Target sequence: MSLPQYQTELLKATDYEAYLSFLEVVCAYKFRSSGKNGEFQLRIFITRPKGYSENYFNLGFGVWNPERQTIDDVIELKNGDFQQILATIANVALDFLKTNPFASLYAEGSTRTRTRLYQREISKHYHLIPDDLKVHGLVTENETGFIEFRKGINFDAFLLSMK

Starting binder sequence: MRRRRRRRPATPEEIAEARRAARELGESMREIFREAHAAGATEEQIEELRRHVRRLRKLVEFLPFRED

Predicted complex (target, then binder):
Amino acid sequence: MSLPQYQTELLKATDYEAYLSFLEVVCAYKFRSSGKNGEFQLRIFITRPKGYSENYFNLGFGVWNPERQTIDDVIELKNGDFQQILATIANVALDFLKTNPFASLYAEGSTRTRTRLYQREISKHYHLIPDDLKVHGLVTENETGFIEFRKGINFDAFLLSMK
Amino acid sequence: MRRRRRRRPATPEEIAEARRAARELGESMREIFREAHAAGATEEQIEELRRHVRRLRKLVEFLPFRED
Repeated sequence: MSLPQYQTELLKATDYEAYLSFLEVVCAYKFRSSGKNGEFQLRIFITRPKGYSENYFNLGFGVWNPERQTIDDVIELKNGDFQQILATIANVALDFLKTNPFASLYAEGSTRTRTRLYQREISKHYHLIPDDLKVHGLVTENETGFIEFRKGINFDAFLLSMK
Repeated sequence: MRRRRRRRPATPEEIAEARRAARELGESMREIFREAHAAGATEEQIEELRRHVRRLRKLVEFLPFRED
């Protein structure tokens, strides 16, 4: 049983090429958050630099800003649907990893505050994480590196992979 | 052949190699930045590329496991 999530739609290359033209895009989706504060388009991208051949990718997501042609994960929508948004992103990530089992996805908030928010949601819903998904958190203190995710530790980023 | 890939903790030697590999990654990406600038990339596009390279370096530098 998963949390409620939004229906996603595939993006065409022309919808994002100005934003990501120097990156390889292996996953590009949009979905809509609707609520009391309005409707916002969110986008999910799985990307890596062009020419890079290892199976390490960035997982990026946020509110689409058509004027700047970028995503922004700093904006607080306050539609009461943050769990649904993250569940949607998590499902896209899991589907990619099931299809690409040697891949690793790097996720980091644009700010420390956003990264802490993602950490809090992962902790709250940890029991819902599928058994075959592994979550590591990055601890840069004393060059510790990525360790298995656990409550009570502040992480600077997250790594998602199949077990 | 193999039904399942095994992941194991990296050894100290592999961690040291990972740090070198992360530095080399940064150097090898220099050409993509030159190509982007030559193609007239906007500041936004360059910043996004820079963000990706930075994140990739952190992933490579701190990878906690190896595939057998």

The target is a DUF4304 domain-containing protein from Dyadobacter, possibly just one domain of it. The site runs from Tyr19 and Phe22, past a loop bearing Pro49 and Tyr52, across strands presenting Tyr56, Tyr106 and Leu159, and out to Phe146. The binder, a 68-residue minibinder, lays two helices over this surface, with an arginine-rich tail before them and a short loop after. All structures and effects on binding here are computed, not measured. Each variant is compared with the parent sequence, meaning the best design so far.

We begin with Arg55Leu, in the binder's second helix. The arginine lies against the target's Tyr106, hydrogen bonds to Asn58 and the Glu108 backbone, and forms a salt bridge with Glu108. By the model's reckoning, the variant is a far weaker binder than the parent sequence. Leucine still meets Asn58 and Tyr106 but makes no polar bonds and loses Glu108 entirely. It is probably too short and too purely hydrocarbon for this partly polar patch, and Arg55 stays.

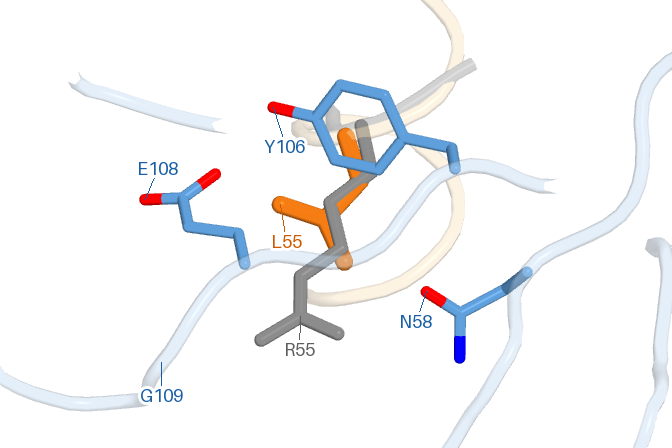
Arg55Leu beside the target's Asn58, Tyr106 and Glu108, with the old side chain gray, the new one orange and target residues blue. Here and below, any dashes link polar atoms that lie close in one sampled model; the text counts only contacts that most of the models share.

Next is Leu59Met + Phe65Leu + Arg66Ile. Leu59, in the second helix, sits among the target's Tyr56, Tyr106 and Leu159. In the end loop, Phe65 touches the target's His136 and Leu159, while Arg66 has no stable partner. With these mutations, the binder is predicted to hold the target more firmly. Met59 keeps the same neighbors and Leu65 makes no lasting contact, but Ile66 settles against His136 and Phe146, and the binder's Leu63 gains Phe146 and Leu159. The loop seems to cover this hydrophobic surface better, though no single mutation can be credited. All three enter the parent sequence.

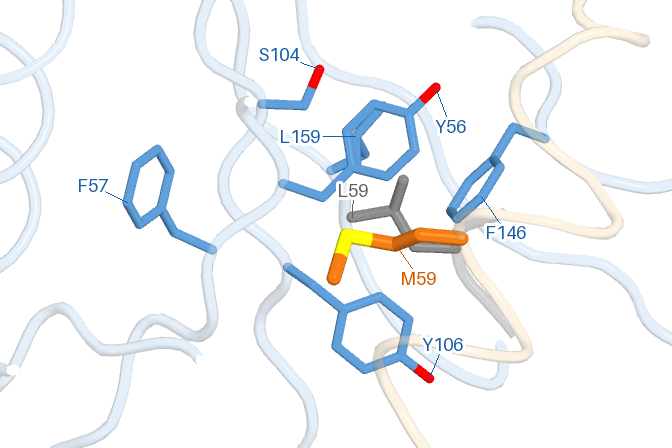
Leu59Met among the target's Tyr56, Tyr106, Phe146 and Leu159.

Ala36Ser + Leu49Met + Leu56Gln spans both helices. Ala36 rests on the target's Phe22, Leu49 grazes Phe22 and Leu23, and Leu56 meets Pro49, Tyr52 and Tyr56. Benchmarked against the parent sequence, the variant ranks about equally for predicted binding. The binder shifts on the target: Ser36 leaves Phe22, Met49 engages Leu20 and Phe22, and Gln56 retains only Pro49. New contacts may offset the lost ones, and the parent sequence is unchanged.

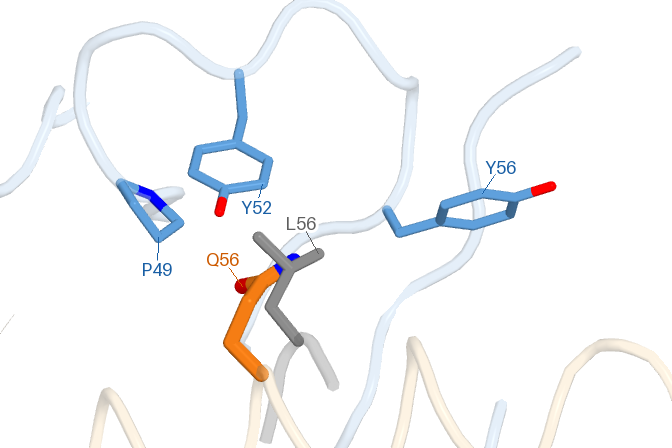
Leu56Gln with the target's Pro49, Tyr52 and Tyr56.

Ser28Val alters a first-helix residue that has no consistent contact with the target. Bearing this mutation, the binder is expected to bind more strongly. Valine lies against the target's Gly51 and Tyr52, while the binder's Ala21 and Glu24 also pick up Tyr52. A small hydrophobic group suits a glycine, whose backbone is open to close approach, and the adjacent aromatic ring. It likely helps seat the first helix along this loop, and Val28 is carried forward.

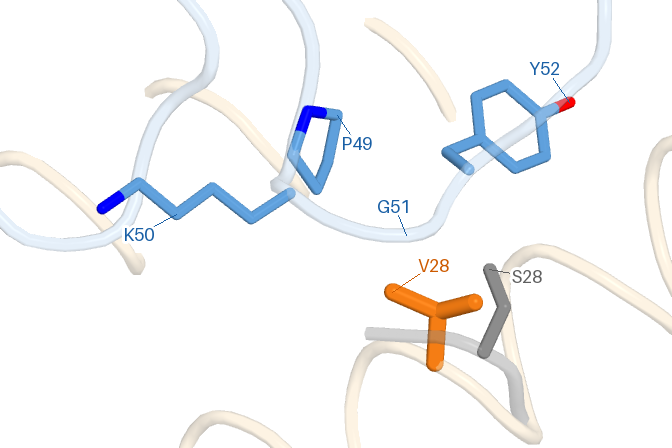
Ser28Val by the target's Gly51 and Tyr52, with the old binder laid onto the new pose.

Now take Glu48Gln + Leu49Met + Leu65Ile. Glu48 hydrogen bonds to the target's Tyr19, and Leu49 touches Phe22 and Leu23. In the current parent sequence, Leu65 contacts the target's Glu143 and pairs its backbone with Phe146. The prediction is that this binder may well bind far less avidly. The pose moves, Gln48 trades Tyr19 for Ile71, Met49 loses Leu23, and Ile65 contacts Gly145 while keeping the backbone bond. The binder's Ala21 and Glu24 also let go of Tyr52. Leu49Met was tolerated in an earlier combination, which casts some suspicion on the other two mutations. None is kept.

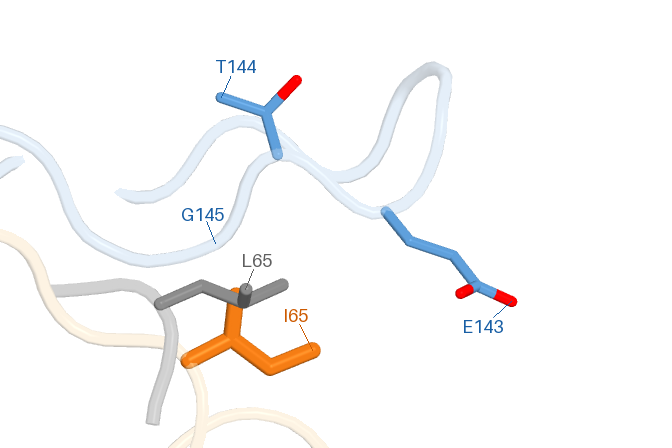
Leu65Ile alongside the target's Glu143, Thr144 and Gly145.

In Val28Ile + Phe62Ser + Leu65Val, Val28 starts against the target's Gly51 and Tyr52, and Leu65 against Glu143 and Phe146. Phe62, late in the second helix, covers the target's Leu138, Thr140, Gly145 and Phe146. The computed bottom line is poorer binding, so the parent sequence stands. Ile28 preserves its contacts, but Ser62 reaches only Phe146 and Val65 retains just the backbone bond. Removing the broad ring at position 62 is the likeliest cost, although it is not tested alone.

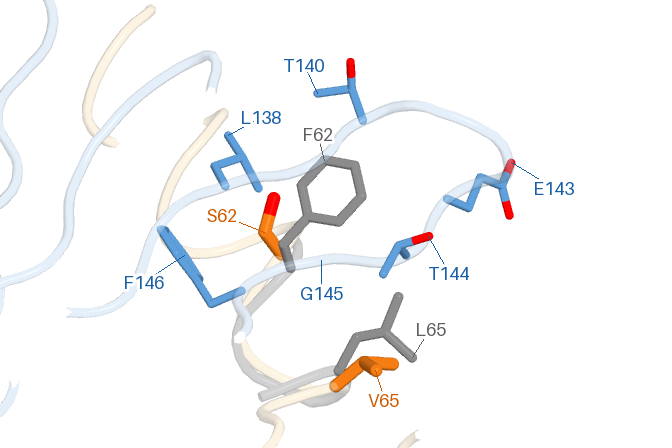
Phe62Ser and Leu65Val against the target's Leu138, Thr140, Glu143, Gly145 and Phe146.

Val60Met lengthens a second-helix side chain that only brushes the target's Tyr52 and Tyr56. The model makes this variant a weaker binder than the parent sequence. Methionine does contact Tyr56, but the binder's Leu56 loses Phe57, Met59 loses Ser104 while gaining Phe146, and the backbone bond from Leu65 to Phe146 disappears. The extra length may disturb the fit of its neighbors, and valine stays.

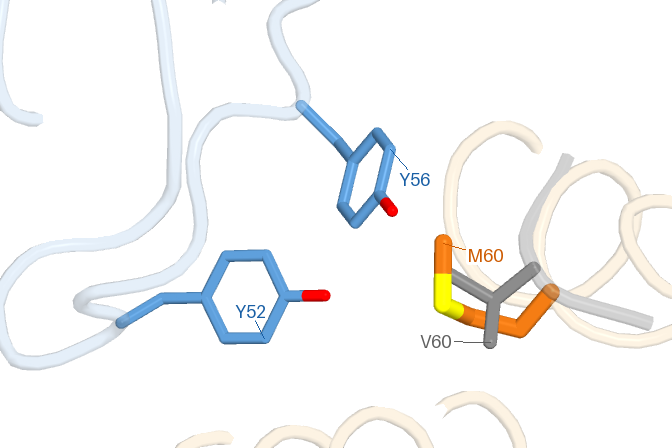
Val60Met near the target's Tyr52 and Tyr56.

Glu44His comes early in the second helix, where the glutamate forms a salt bridge with the target's Arg68 and touches Thr70. With histidine there, the binder holds the target about as firmly in the model. The ring keeps Thr70 and adds Tyr19, but the salt bridge is gone. Either that charge pair at the rim contributes little or the new packing replaces it. Glu44 remains.

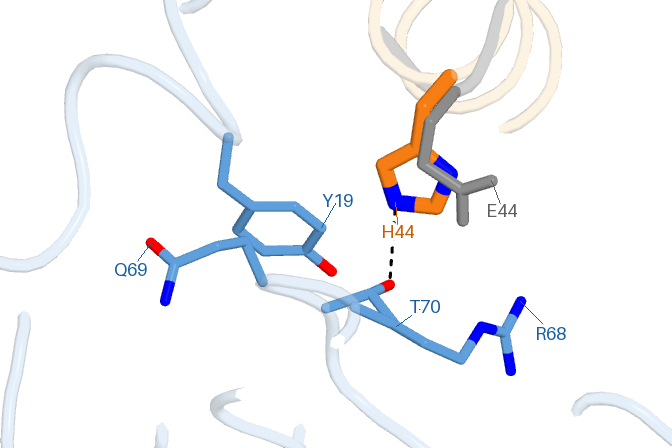
Glu44His among the target's Tyr19, Arg68 and Thr70.

Arg7Glu + Ile32Val + Ala41Val follows. Arg7, in the tail, touches the target's Thr144 and hydrogen bonds to its backbone. Ile32, in the first helix, spans the target's Phe22, Pro49 and Lys50, and Ala41, between the helices, meets Phe22. Set against the parent sequence, the variant ranks lower for predicted binding and is dropped. Glu7 finds no regular partner, Val32 reaches only Phe22, and Val41 adds nothing new. Shortening residue 32 and reversing the charge at residue 7 are both plausible causes.

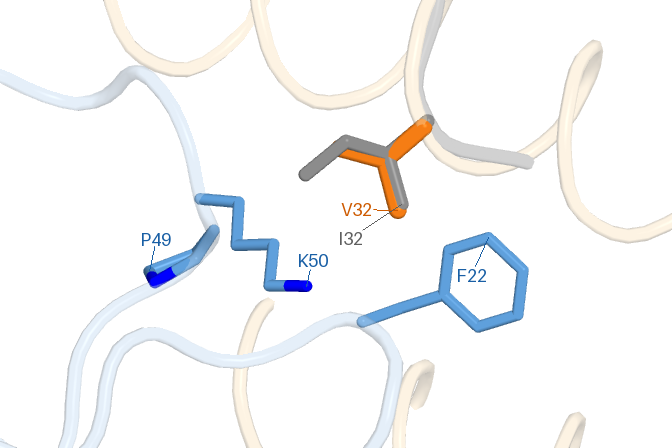
Ile32Val with the target's Phe22, Pro49 and Lys50.

In Arg2Pro + Glu31Arg + Gln45Leu, neither the tail's Arg2 nor the first helix's Glu31 starts with a stable target contact. Gln45, in the second helix, touches the target's Ala18 and hydrogen bonds to its backbone and to Ser21. Carrying these mutations, the binder is predicted to bind more strongly. Pro2 remains free, Arg31 hydrogen bonds to the target's Lys50 backbone, and Leu45 exchanges the glutamine's polar bonds for contact with Phe22. Burying that ring under leucine could explain the gain, as could the new hydrogen bond. All three pass into the parent sequence.

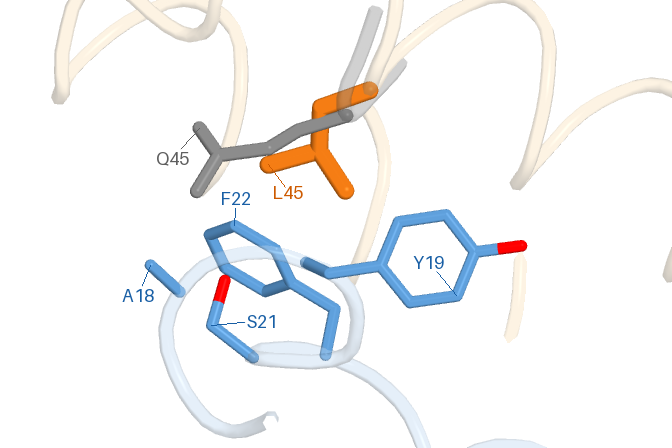
Gln45Leu beside the target's Ala18, Ser21 and Phe22.

Leu25Val + Glu35Pro + Met59Trp again involves both helices. Leu25 lies on the target's Tyr52, Glu35 skims Phe22, and Met59 nestles among Tyr56, Ser104, Tyr106 and Leu159. This binder may well bind far less avidly, going by the model, and it is not kept. It cannot be placed reliably on the target, so there are no new contacts to read. Proline could break the first helix, and tryptophan could overfill a space that accepts leucine or methionine, but both explanations are conjecture.

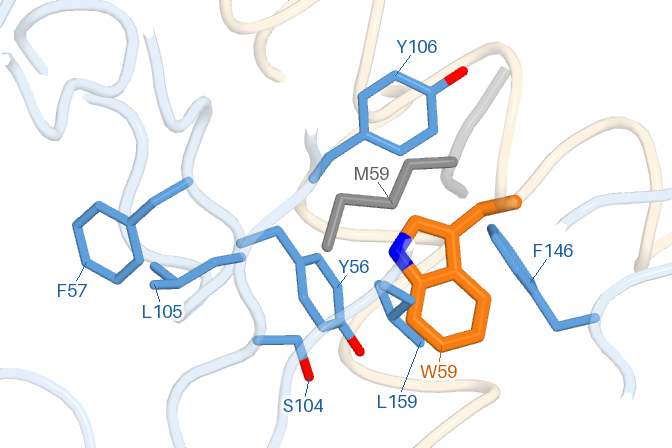
Met59Trp among the target's Tyr56, Ser104, Tyr106 and Leu159, with the variant laid onto the earlier design's pose.

Arg5Tyr replaces a tail arginine that sits close to the like charge of the target's Arg150. The modelled verdict is that binding is essentially unaffected. Tyrosine removes the repulsion and touches Thr144, Ile147, Arg150 and Ile153, and the binder's Glu67 gains a salt bridge to Arg150. These contacts would suggest an improvement, so they do not explain the result. Perhaps the tail is too mobile to profit. Arg5 stays.

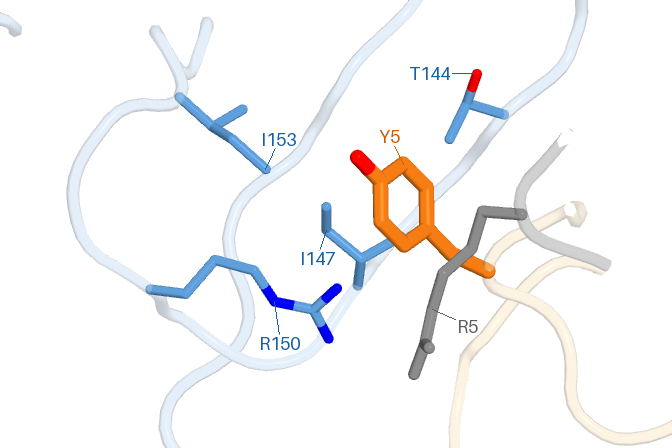
Arg5Tyr with the target's Thr144, Ile147, Arg150 and Ile153, the old binder laid onto the new pose.

Arg7Lys + Arg31Glu + Glu35Arg rearranges charges. Arg7 now only grazes the target's Glu143 and Thr144, Arg31 bonds to the Lys50 backbone, and Glu35 skims Phe22. By the model's estimate, the variant is about as good a binder as the parent sequence, which is retained. Lys7 hydrogen bonds to the Thr144 backbone, Glu31 loses its contact, and Arg35 stays marginal. Unless these effects cancel, Arg31 is dispensable, pointing indirectly to Leu45 as the source of the earlier gain.

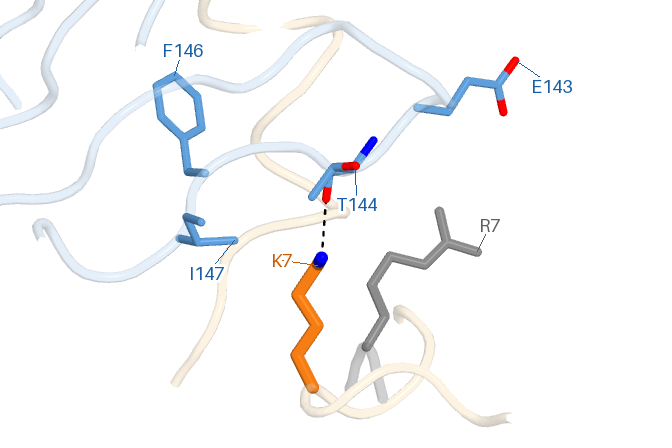
Arg7Lys near the target's Glu143, Thr144 and Phe146.

Leu63Met sits at the end of the second helix, where leucine leans on the target's Tyr56. With methionine, the binder is expected to hold the target just about as firmly. The new side chain keeps Tyr56 and extends to Leu159. These similarly sized hydrophobic residues appear interchangeable here, and Leu63 is left in place.

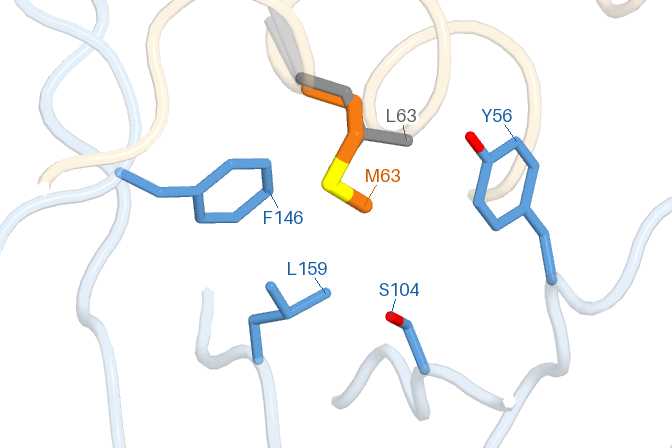
Leu63Met by the target's Tyr56, Phe146 and Leu159.

Arg55Tyr returns to the arginine that lies on the target's Tyr106 and hydrogen bonds to Asn58 and the Glu108 backbone. Compared with the parent sequence, the variant ranks about level for predicted binding. Tyrosine makes neither hydrogen bond but rests against both Tyr106 and Glu108. Since leucine failed to reach Glu108 in an earlier background, reach and coverage seem to matter more than charge. The arginine is retained.

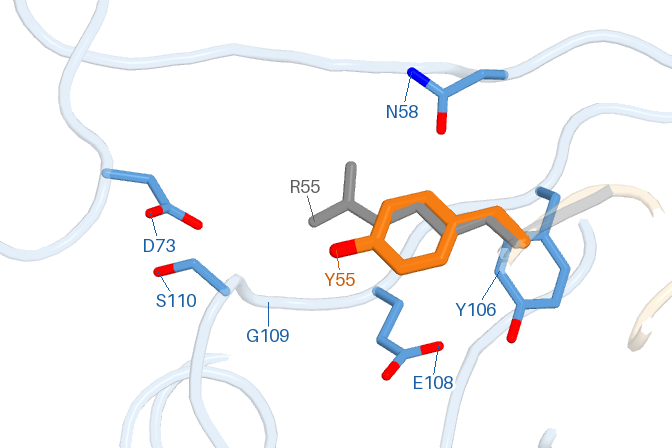
Arg55Tyr beside the target's Asn58, Tyr106 and Glu108.

Ala21Lys + Leu25Phe + Phe62Trp enlarges three side chains. Ala21, in the first helix, touches the target's Glu54 and Tyr56 and bonds through its backbone to Tyr52. Leu25 lies on Tyr52, and Phe62 covers the patch from Leu138 to Phe146. With these mutations, the binder is computed to bind less strongly. Lys21 adds a salt bridge to Glu54 and a hydrogen bond to Tyr56, Phe25 adds Pro49, and Trp62 keeps the same partners. Yet the binder's His52, Lys58 and Leu65 each lose a neighbor, so the added bulk may unseat the second helix. The variant is set aside.

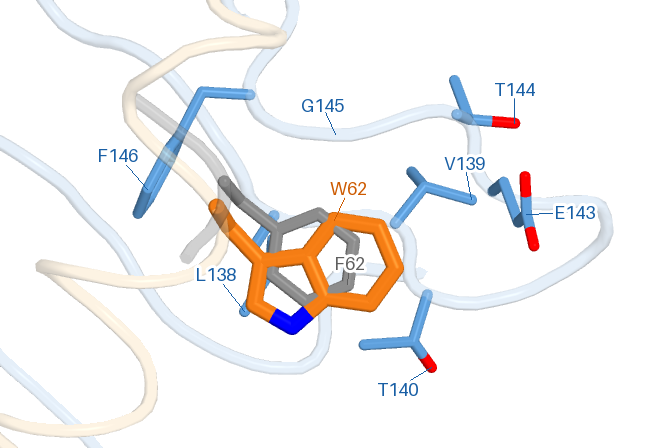
Phe62Trp against the target's Leu138, Thr140, Glu143, Gly145 and Phe146.

The best design overall carries Arg2Pro + Ser28Val + Glu31Arg + Gln45Leu + Leu59Met + Phe65Leu + Arg66Ile. It is predicted to bind far better than the starting binder, with a confidently modelled interface.

Final binder sequence: MPRRRRRRPATPEEIAEARRAARELGEVMRRIFREAHAAGATEELIEELRRHVRRLRKMVEFLPLIED

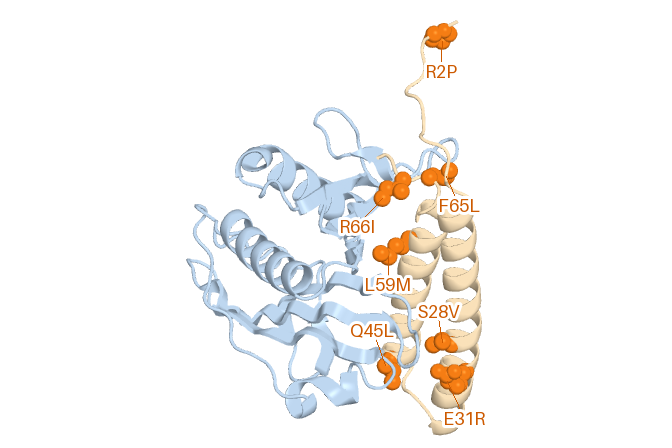
The whole final complex, with the target pale blue, the binder pale orange and side chains that differ from the start as orange spheres.

For this target, the predictions favor closely fitted hydrophobic side chains along both helices. The clearest single gain is a small one, valine, at binder position 28, against the target's Gly51 and Tyr52. The binder's Ile32 and Leu45 cover the target's Phe22, Met59 fits among Tyr56, Tyr106 and Leu159, and Phe62 and Ile66 flank Phe146, although these preferences rest on combined mutations. Position 55 wants a long or broad side chain, arginine or tyrosine, that spans the target's Tyr106 and Glu108. The binder's His52, hydrogen bonded to the target's Thr47, is central but untested, while positions 5, 44 and 63 each tolerate the substitution tried.

The predictions argue against leucine at binder position 55 and methionine at 60. More tentatively, they discourage shrinking 32 or 62, replacing Glu48, putting proline within the first helix, and adding bulk at 21, 25, 59 or 62. An extra contact seems to help only when the rest of the interface stays seated.